Substitutions in a minibinder against a bacterial Dps protein

The target is a bacterial DNA-binding ferritin-like protein of the Dps family.

Target sequence: MSISTFISKVIGDKTQWRQYKARAKQLPPSYRTALEALERYLTYFGTGGDGTAMYADLVDLFEQSAANQTPIRQIVGEDPVEFIEAFVRNYPKGQWILRERERLTNALARAAEEQAKSV

Starting binder: DDEEEDDRDFYPFLFYQYGPLMTPEVALLVFLALYFDDPGGGEPDEASFARSFRIFSSPYLAFLRSQ

Co-folded model of the target and the binder:
């Protein structure tokens, strides 16, 4: 990926981020408080490029839940950490550590295949 | 204002999103591009630049320490 393509993507990410924050700010107060706490927890996950989609999906969920008057405990359950970590698993290709795990696995599989061919 | 507050949260998200790519040189280029892409219509000036740079640089240093 060229530097100019990357810069263009980052500018787009800023626009999407501002759109997400605007949507979050319009939530009823209790839903906004819950979403902001989840957002703070998520900040330090390395998403590897899927982050704006992940936040958009999260605010979609909270908007729908607020419209349906779904209690926050029903959304996140008794363990909000378990909820948010399960949510993040829906974005496995965006997490850079998972890509590094896959790279490691594939490299060792290739090395083993090369060894087998050498007999 | 609201945009400045949103920008404060954006930089940590951005740095962790693109972690391995965010070398100091790349991060600086990203900052400059974002600063001059401001559609808000205010003219760049020294105070605005210094303020924006602090919003960028503080979380970038924290990100580097976390690596």
């Amino acid at each position: 990926m060229s530097i100019s393509t990357f810069i263009s993507k980052v500018i787009g990410d800023k626009t999407q981020w501002r759109q997400y924050k605007a949507r979050a700010k319009q939530l009823p107060p209790s839903y906004r408080t819950a979403l902001e706490a989840l957002e703070r927890y998520l900040t330090y996950f390395g998403t590897g490029g899927d982050g704006t989609a992940m936040y958009a999906d999260l605010v979609d969920l909270f908007e729908q839940s607020a419209a349906n008057q779904t209690p926050i405990r029903q959304i996140v359950g008794e363990d909000p950490v378990e909820f948010i970590e399960a949510f993040v698993r829906n974005y496995p290709k965006g997490q850079w550590i998972l890509r590094e795990r896959e790279r490691l696995t594939n490299a060792l599989a290739r090395a083993a295949e090369e060894q087998a061919k050498s007999v | 204002d609201d945009e400045e507050e949103d920008d404060r949260d954006f930089y940590p998200f951005l740095f962790y999103q693109y972690g391995p790519l965010m070398t100091p040189e790349v991060a600086l280029l990203v900052f400059l591009a974002l600063y001059f892409d401001d559609p808000g219509g205010g003219e760049p000036d020294e105070a605005s630049f210094a303020r924006s740079f602090r919003i960028f640089s503080s979380p970038y240093l924290a990100f580097l320490r976390s690596q």

All structures and binding outcomes described here are computational estimates, and none has been measured.

1. With F13W's neighbours unchanged, the first mutant, F13→W + L29→K + D37→H, improves predicted binding. In the binder's first helix, W13 keeps the phenylalanine's contacts with target W17, G51, T52 and Y55, and its larger ring also reaches target D13. In the second helix, K29 rests against target I3, which leucine only grazed, while H37 stays against target I11. Binder D7 and Y11 gain polar contacts with target K14, although binder Q17 and Y18 lose hydrogen bonds. No substitution can be credited alone, and all three enter the baseline, the design on which subsequent mutants are built.

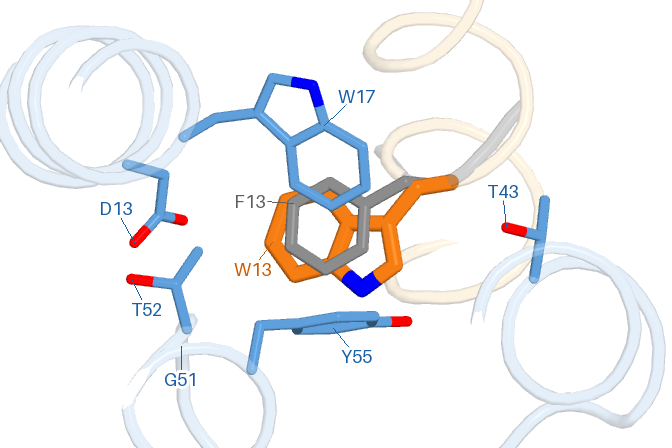
F13→W among target D13, W17, G51, T52 and Y55, with the old side chain gray, the new one orange and target residues blue. These views use one predicted model apiece and draw its polar contacts as dashes; some don't hold up in repeat predictions, and the text doesn't count them.

2. G19→P + D38→E reduces predicted binding. The proline meets target W96, and the longer acid at binder loop position 38 forms a salt bridge to target K14 while keeping the one to R18. However, binder Y18 loses its hydrogen bond to target D13, and binder L21 leaves target W96. These losses may outweigh the added contacts, and the baseline stands.

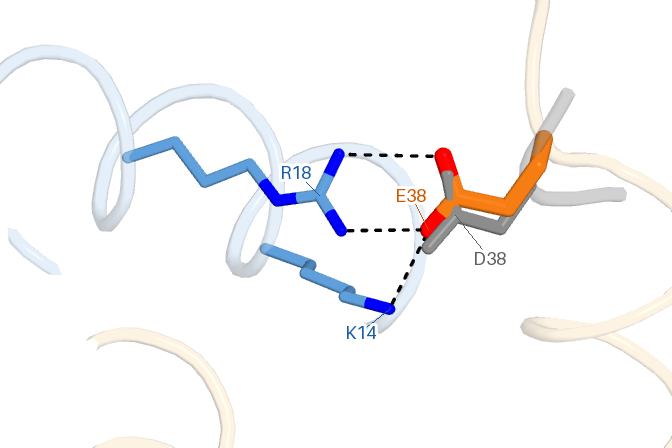
D38→E beside target K14 and R18.

3. Q17→S + Y18→F + P20→D is predicted to be severely damaging. In the baseline, binder Q17 hydrogen-bonds to the backbone of target G49, Y18 touches target F6 and W96 and hydrogen-bonds to target D13, and P20 lies against target W96. The mutant cannot be placed reliably, so its contacts are unknown. Shortening the glutamine and removing the tyrosine hydroxyl plausibly weaken the polar attachment of this end of the first helix. The mutant is discarded.

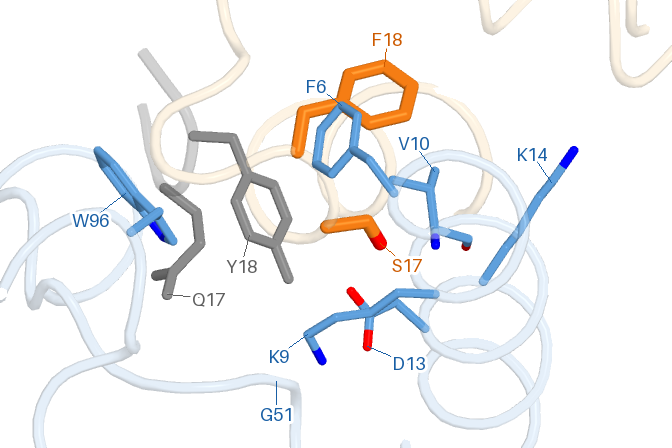
Y18→F and Q17→S superimposed on the baseline pose, near target F6, K9, D13, G51 and W96.

4. With P12→R + S48→D, the modelled interface improves. Binder P12 only brushes target T43 and Y44, whereas R12 settles against T43. Nearby, binder F10, Y11 and W13 gain packing with target V10, K14 and T43 respectively, though some contacts go, including that of W13 with target D13. Replacing proline may let the first helix sit more favorably. D48, in the binder's third helix, makes no lasting target contact, but an indirect contribution cannot be excluded. Both substitutions join the baseline.

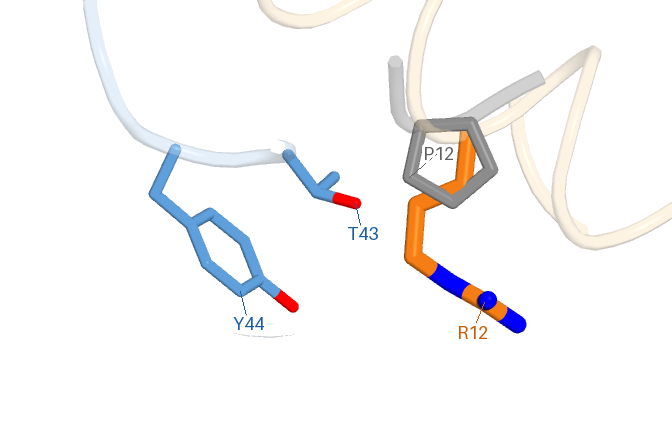
P12→R next to target T43 and Y44.

5. The modelled interface deteriorates with G19→P + P20→E. Neither binder position holds the target steadily in the baseline; now P19 touches target W96 and E20 pairs with target R99 and R103. Further back along the helix, binder D9 and R12 lose their packing against target W17 and T43, and W13 loses its hydrogen bond to target Y55. The new contacts at the edge seem to come at the expense of central ones, and the pair is not kept.

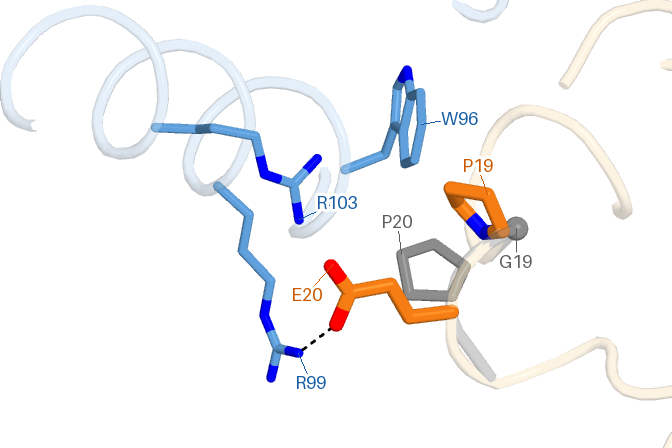
P20→E and G19→P near target W96, R99 and R103, with the previous binder superimposed on the new pose.

6. E4→D + G19→P leaves predicted binding essentially unchanged. These positions lie toward opposite ends of the binder's first helix, and neither makes a persistent target contact before or after. Proline at 19 thus appears tolerated in this setting, which suggests that it does not by itself explain mutants 2 and 5. The baseline is retained.

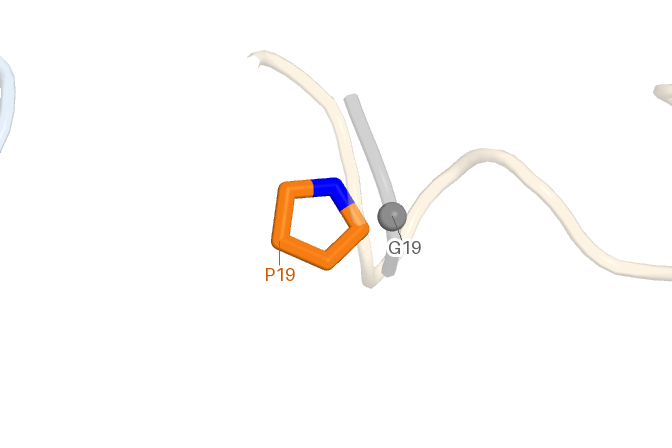
G19→P, with no target residue near enough to be shown.

7. For W13→S + L14→W + Q17→W, predicted binding is greatly reduced. Serine at binder position 13 keeps the contact with target T43 but gives up G51, T52 and Y55. W14 extends beyond the leucine's contact with target V10 to reach F6 and D13. The tryptophan at binder position 17 lies against target W96, abandoning the glutamine's hydrogen bonds to target T43, T47 and G48. Aromatic bulk added elsewhere apparently cannot replace the lost ring and hydrogen bonds. None of the three is adopted.

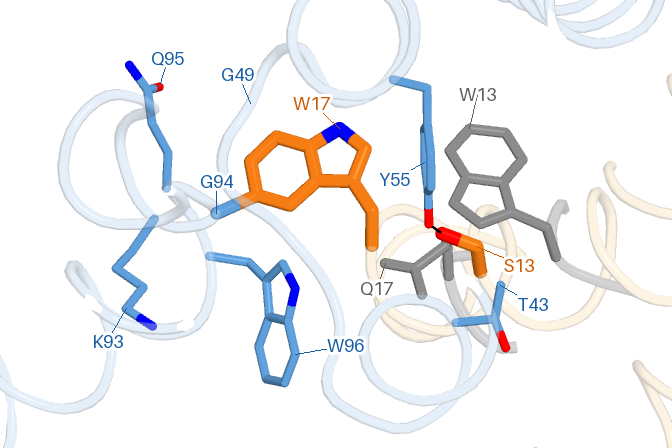
Q17→W and W13→S, with target T43, G49, Y55 and W96.

8. W13→F + Y16→R is predicted to be damaging. Phenylalanine still covers target G51, T52 and Y55, but it misses target T43 and lacks the ring NH with which tryptophan can hydrogen-bond to Y55. Binder R16 lies against target Y44 as the tyrosine did, while binder Q17 loses hydrogen bonds to target T43 and T47. Like mutant 1, this suggests a preference for tryptophan at 13, although neither isolates it. The baseline keeps W13 and Y16.

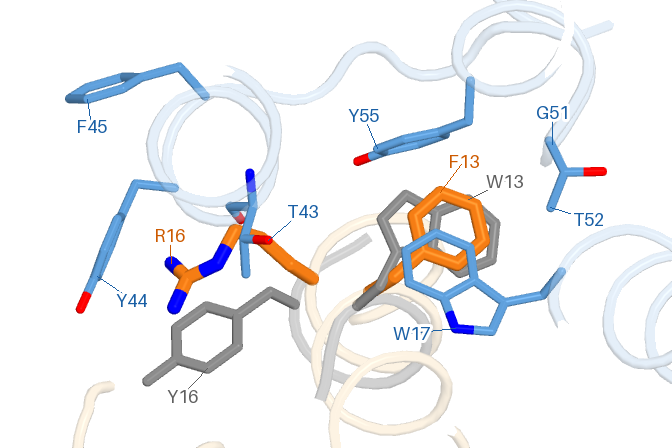
W13→F and Y16→R among target W17, T43, Y44, G51, T52 and Y55.

9. With D6→M + D9→N, the modelled interface deteriorates sharply. In the first helix, binder D6 and D9 form salt bridges with target K25 and K21 respectively. Their neutral replacements both touch target W17, and N9 turns a close approach of like charges with target E39 into a hydrogen bond, but the salt bridges disappear. Binder R12 also comes near the like charge of target R40. Charge pairing with the lysines probably matters more than relief of the repulsion, and the aspartates stay.

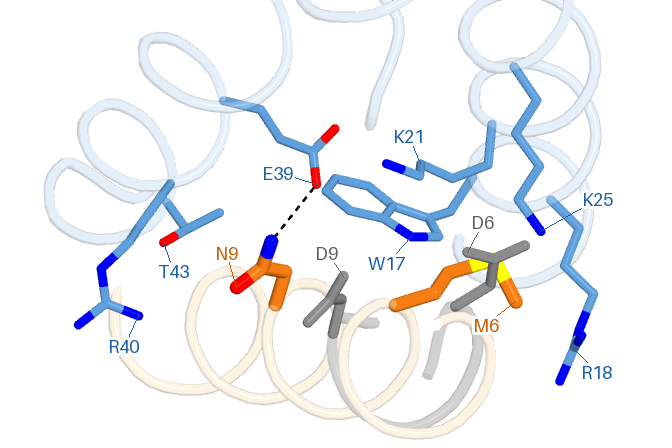
D9→N and D6→M near target W17, K21, K25, E39 and T43.

10. F10→I + R12→S strongly reduces predicted binding. Binder F10 lies along a target helix, across V10, D13, K14 and W17. Isoleucine keeps K14 and W17 and picks up R18, but loses V10 and D13. The short S12 scarcely reaches target T43, and binder D6 and D7 lose contacts as well. A flat ring may fit this surface better than a branched side chain, though the serine could share responsibility. Neither substitution is carried forward.

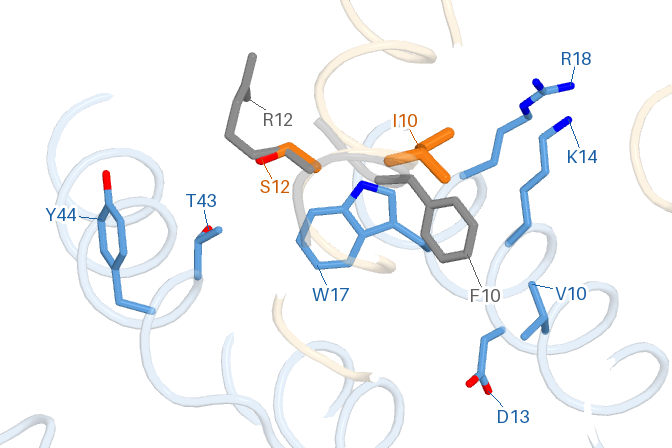
F10→I and R12→S beside target V10, D13, K14, W17, R18 and T43.

11. The mutant E4→D + W13→R + G19→P is predicted to be highly damaging. Binder R13 touches target W17 and Y55 but loses the tryptophan's contacts with target T43, G51 and T52 and its hydrogen bond to Y55. Binder Q17 loses hydrogen bonds to target T43, T47 and G48, while P19 meets target W96. Because the other two substitutions are tolerated together in mutant 6, the damage points to W13→R. A flexible, charged chain is presumably a poor replacement for the broad indole ring. The baseline remains in place.

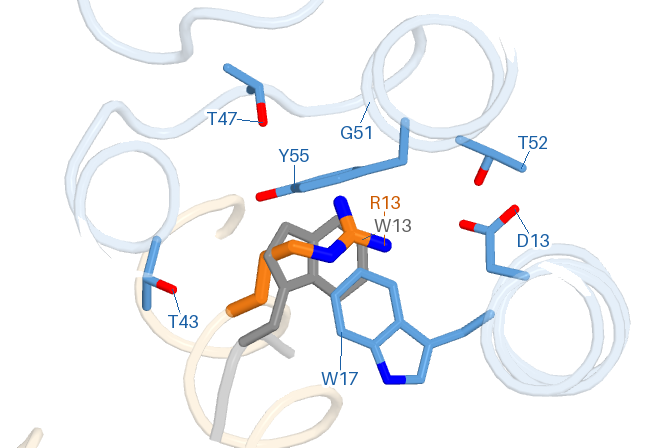
W13→R among target W17, T43, T47, G51, T52 and Y55.

12. Predicted binding is much reduced by F10→W + L34→W + H37→I. Binder W10 keeps the phenylalanine's partners and adds target T52, which binder W13 loses. In the second helix, W34 retains target I11 and K14 but exchanges V10 for R18, and I37 touches target I11 as histidine did. The larger rings may displace well-seated neighbours, but the contacts do not clearly explain so large an effect. The mutant is set aside.

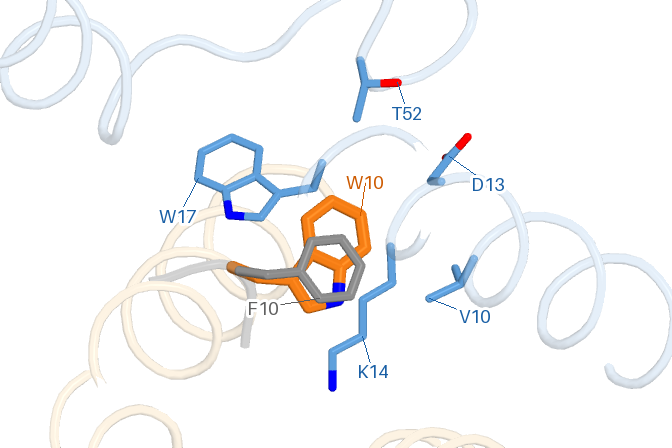
F10→W against target V10, D13, K14, W17 and T52.

13. F10→Q + K29→Y causes a steep reduction in predicted binding. No dependable arrangement of the complex emerges, so only the old contacts offer guidance. Binder K29 barely reaches target I7, whereas F10 spans target V10, D13, K14 and W17. Exchanging that ring for a polar amide is the likelier cause, though the effects are not separated. The baseline keeps both residues.

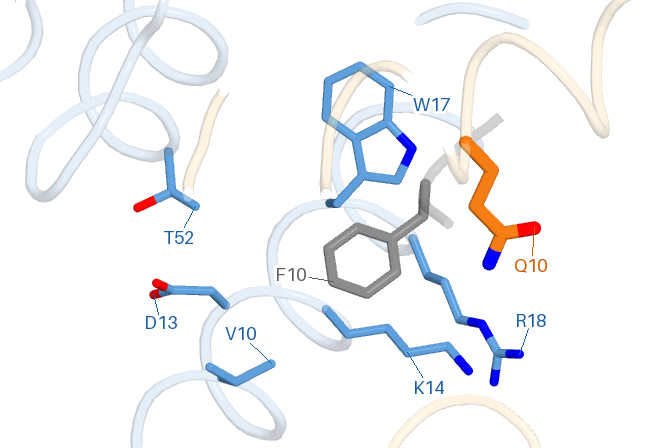
F10→Q, shown with target V10, D13, K14 and W17.

14. The modelled interface deteriorates markedly with Y18→F + L21→K + L34→A. Binder F18 still touches target F6, but without a hydroxyl it loses the hydrogen bonds to target K9 and the G49 backbone. K21 gives up the leucine's contact with target F6. A34 only skims target I11, where leucine covered V10, I11 and K14. Polar attachment and hydrophobic coverage are lost together, so either may be responsible, and nothing is retained.

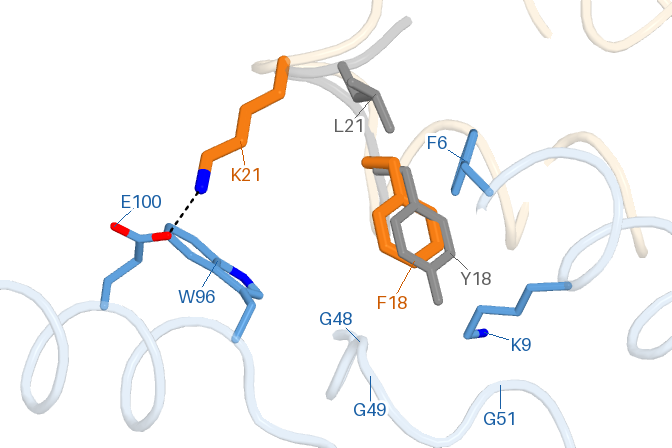
Y18→F and L21→K near target F6, K9, G49 and W96.

15. P20→E + L21→E is predicted to be damaging. At the end of the binder's first helix, E20 gains a salt bridge to target R103 but also approaches the like charge of target E100. E21 no longer covers target F6, and binder W13 and Q17 lose hydrogen bonds. Together with mutant 14, this suggests that position 21 suits a nonpolar side chain better than either charge. The baseline is unaltered.

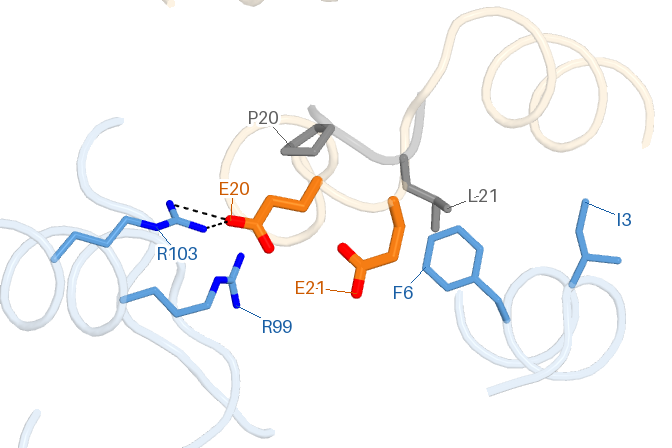
P20→E and L21→E, with target I3, F6, R99 and R103.

16. With V26→M + A33→G, predicted binding is severely reduced. In the baseline's second helix, V26 rests on target I3 and A33 lightly touches target I7 and I11. The mutant's position on the target is too uncertain for contacts to explain the result. Methionine may fit poorly, or glycine may destabilize the helix. Neither is adopted.

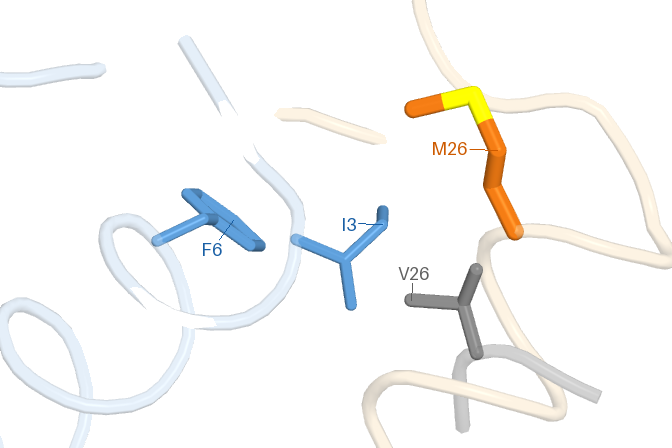
V26→M beside target I3 and F6.

The best design overall is mutant 4, which carries P12→R + F13→W + L29→K + D37→H + S48→D relative to the start. Its predicted binding is greatly improved, and its interface is modelled with confidence.

Final binder: DDEEEDDRDFYRWLFYQYGPLMTPEVALKVFLALYFHDPGGGEPDEADFARSFRIFSSPYLAFLRSQ

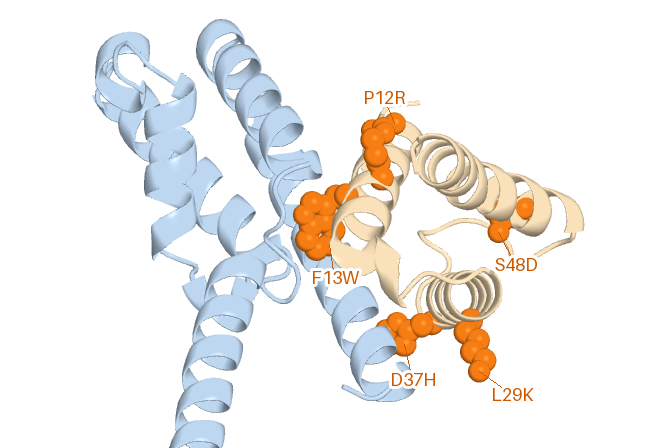
The final complex, with the target pale blue, the binder pale orange and the side chains that differ from the start as orange spheres.

The predictions favor a binder whose first helix presents two aromatic anchors: phenylalanine at 10, against target V10, D13, K14 and W17, and tryptophan at 13, against target T43, G51, T52 and Y55. On one side, acids at binder positions 6, 7 and 9 pair with target K14, R18, K21 and K25. On the other, binder Q17 and Y18 hydrogen-bond to the target loop from T47 to G49. Nonpolar side chains at binder positions 14, 21, 22, 26, 30 and 34 cover target I3, F6, V10 and I11. Arginine appears preferable to proline at binder position 12, although it is introduced only alongside S48→D.

The predictions most clearly disfavor arginine at binder position 13. Combined substitutions also argue against shrinking that residue, replacing F10, neutralizing D6 and D9, stripping the hydrogen-bonding groups of Q17 and Y18, charging position 21 or greatly resizing L34. New contacts with target W96, R99 or R103 bring no predicted advantage in these mutants, where they come with losses elsewhere in the interface.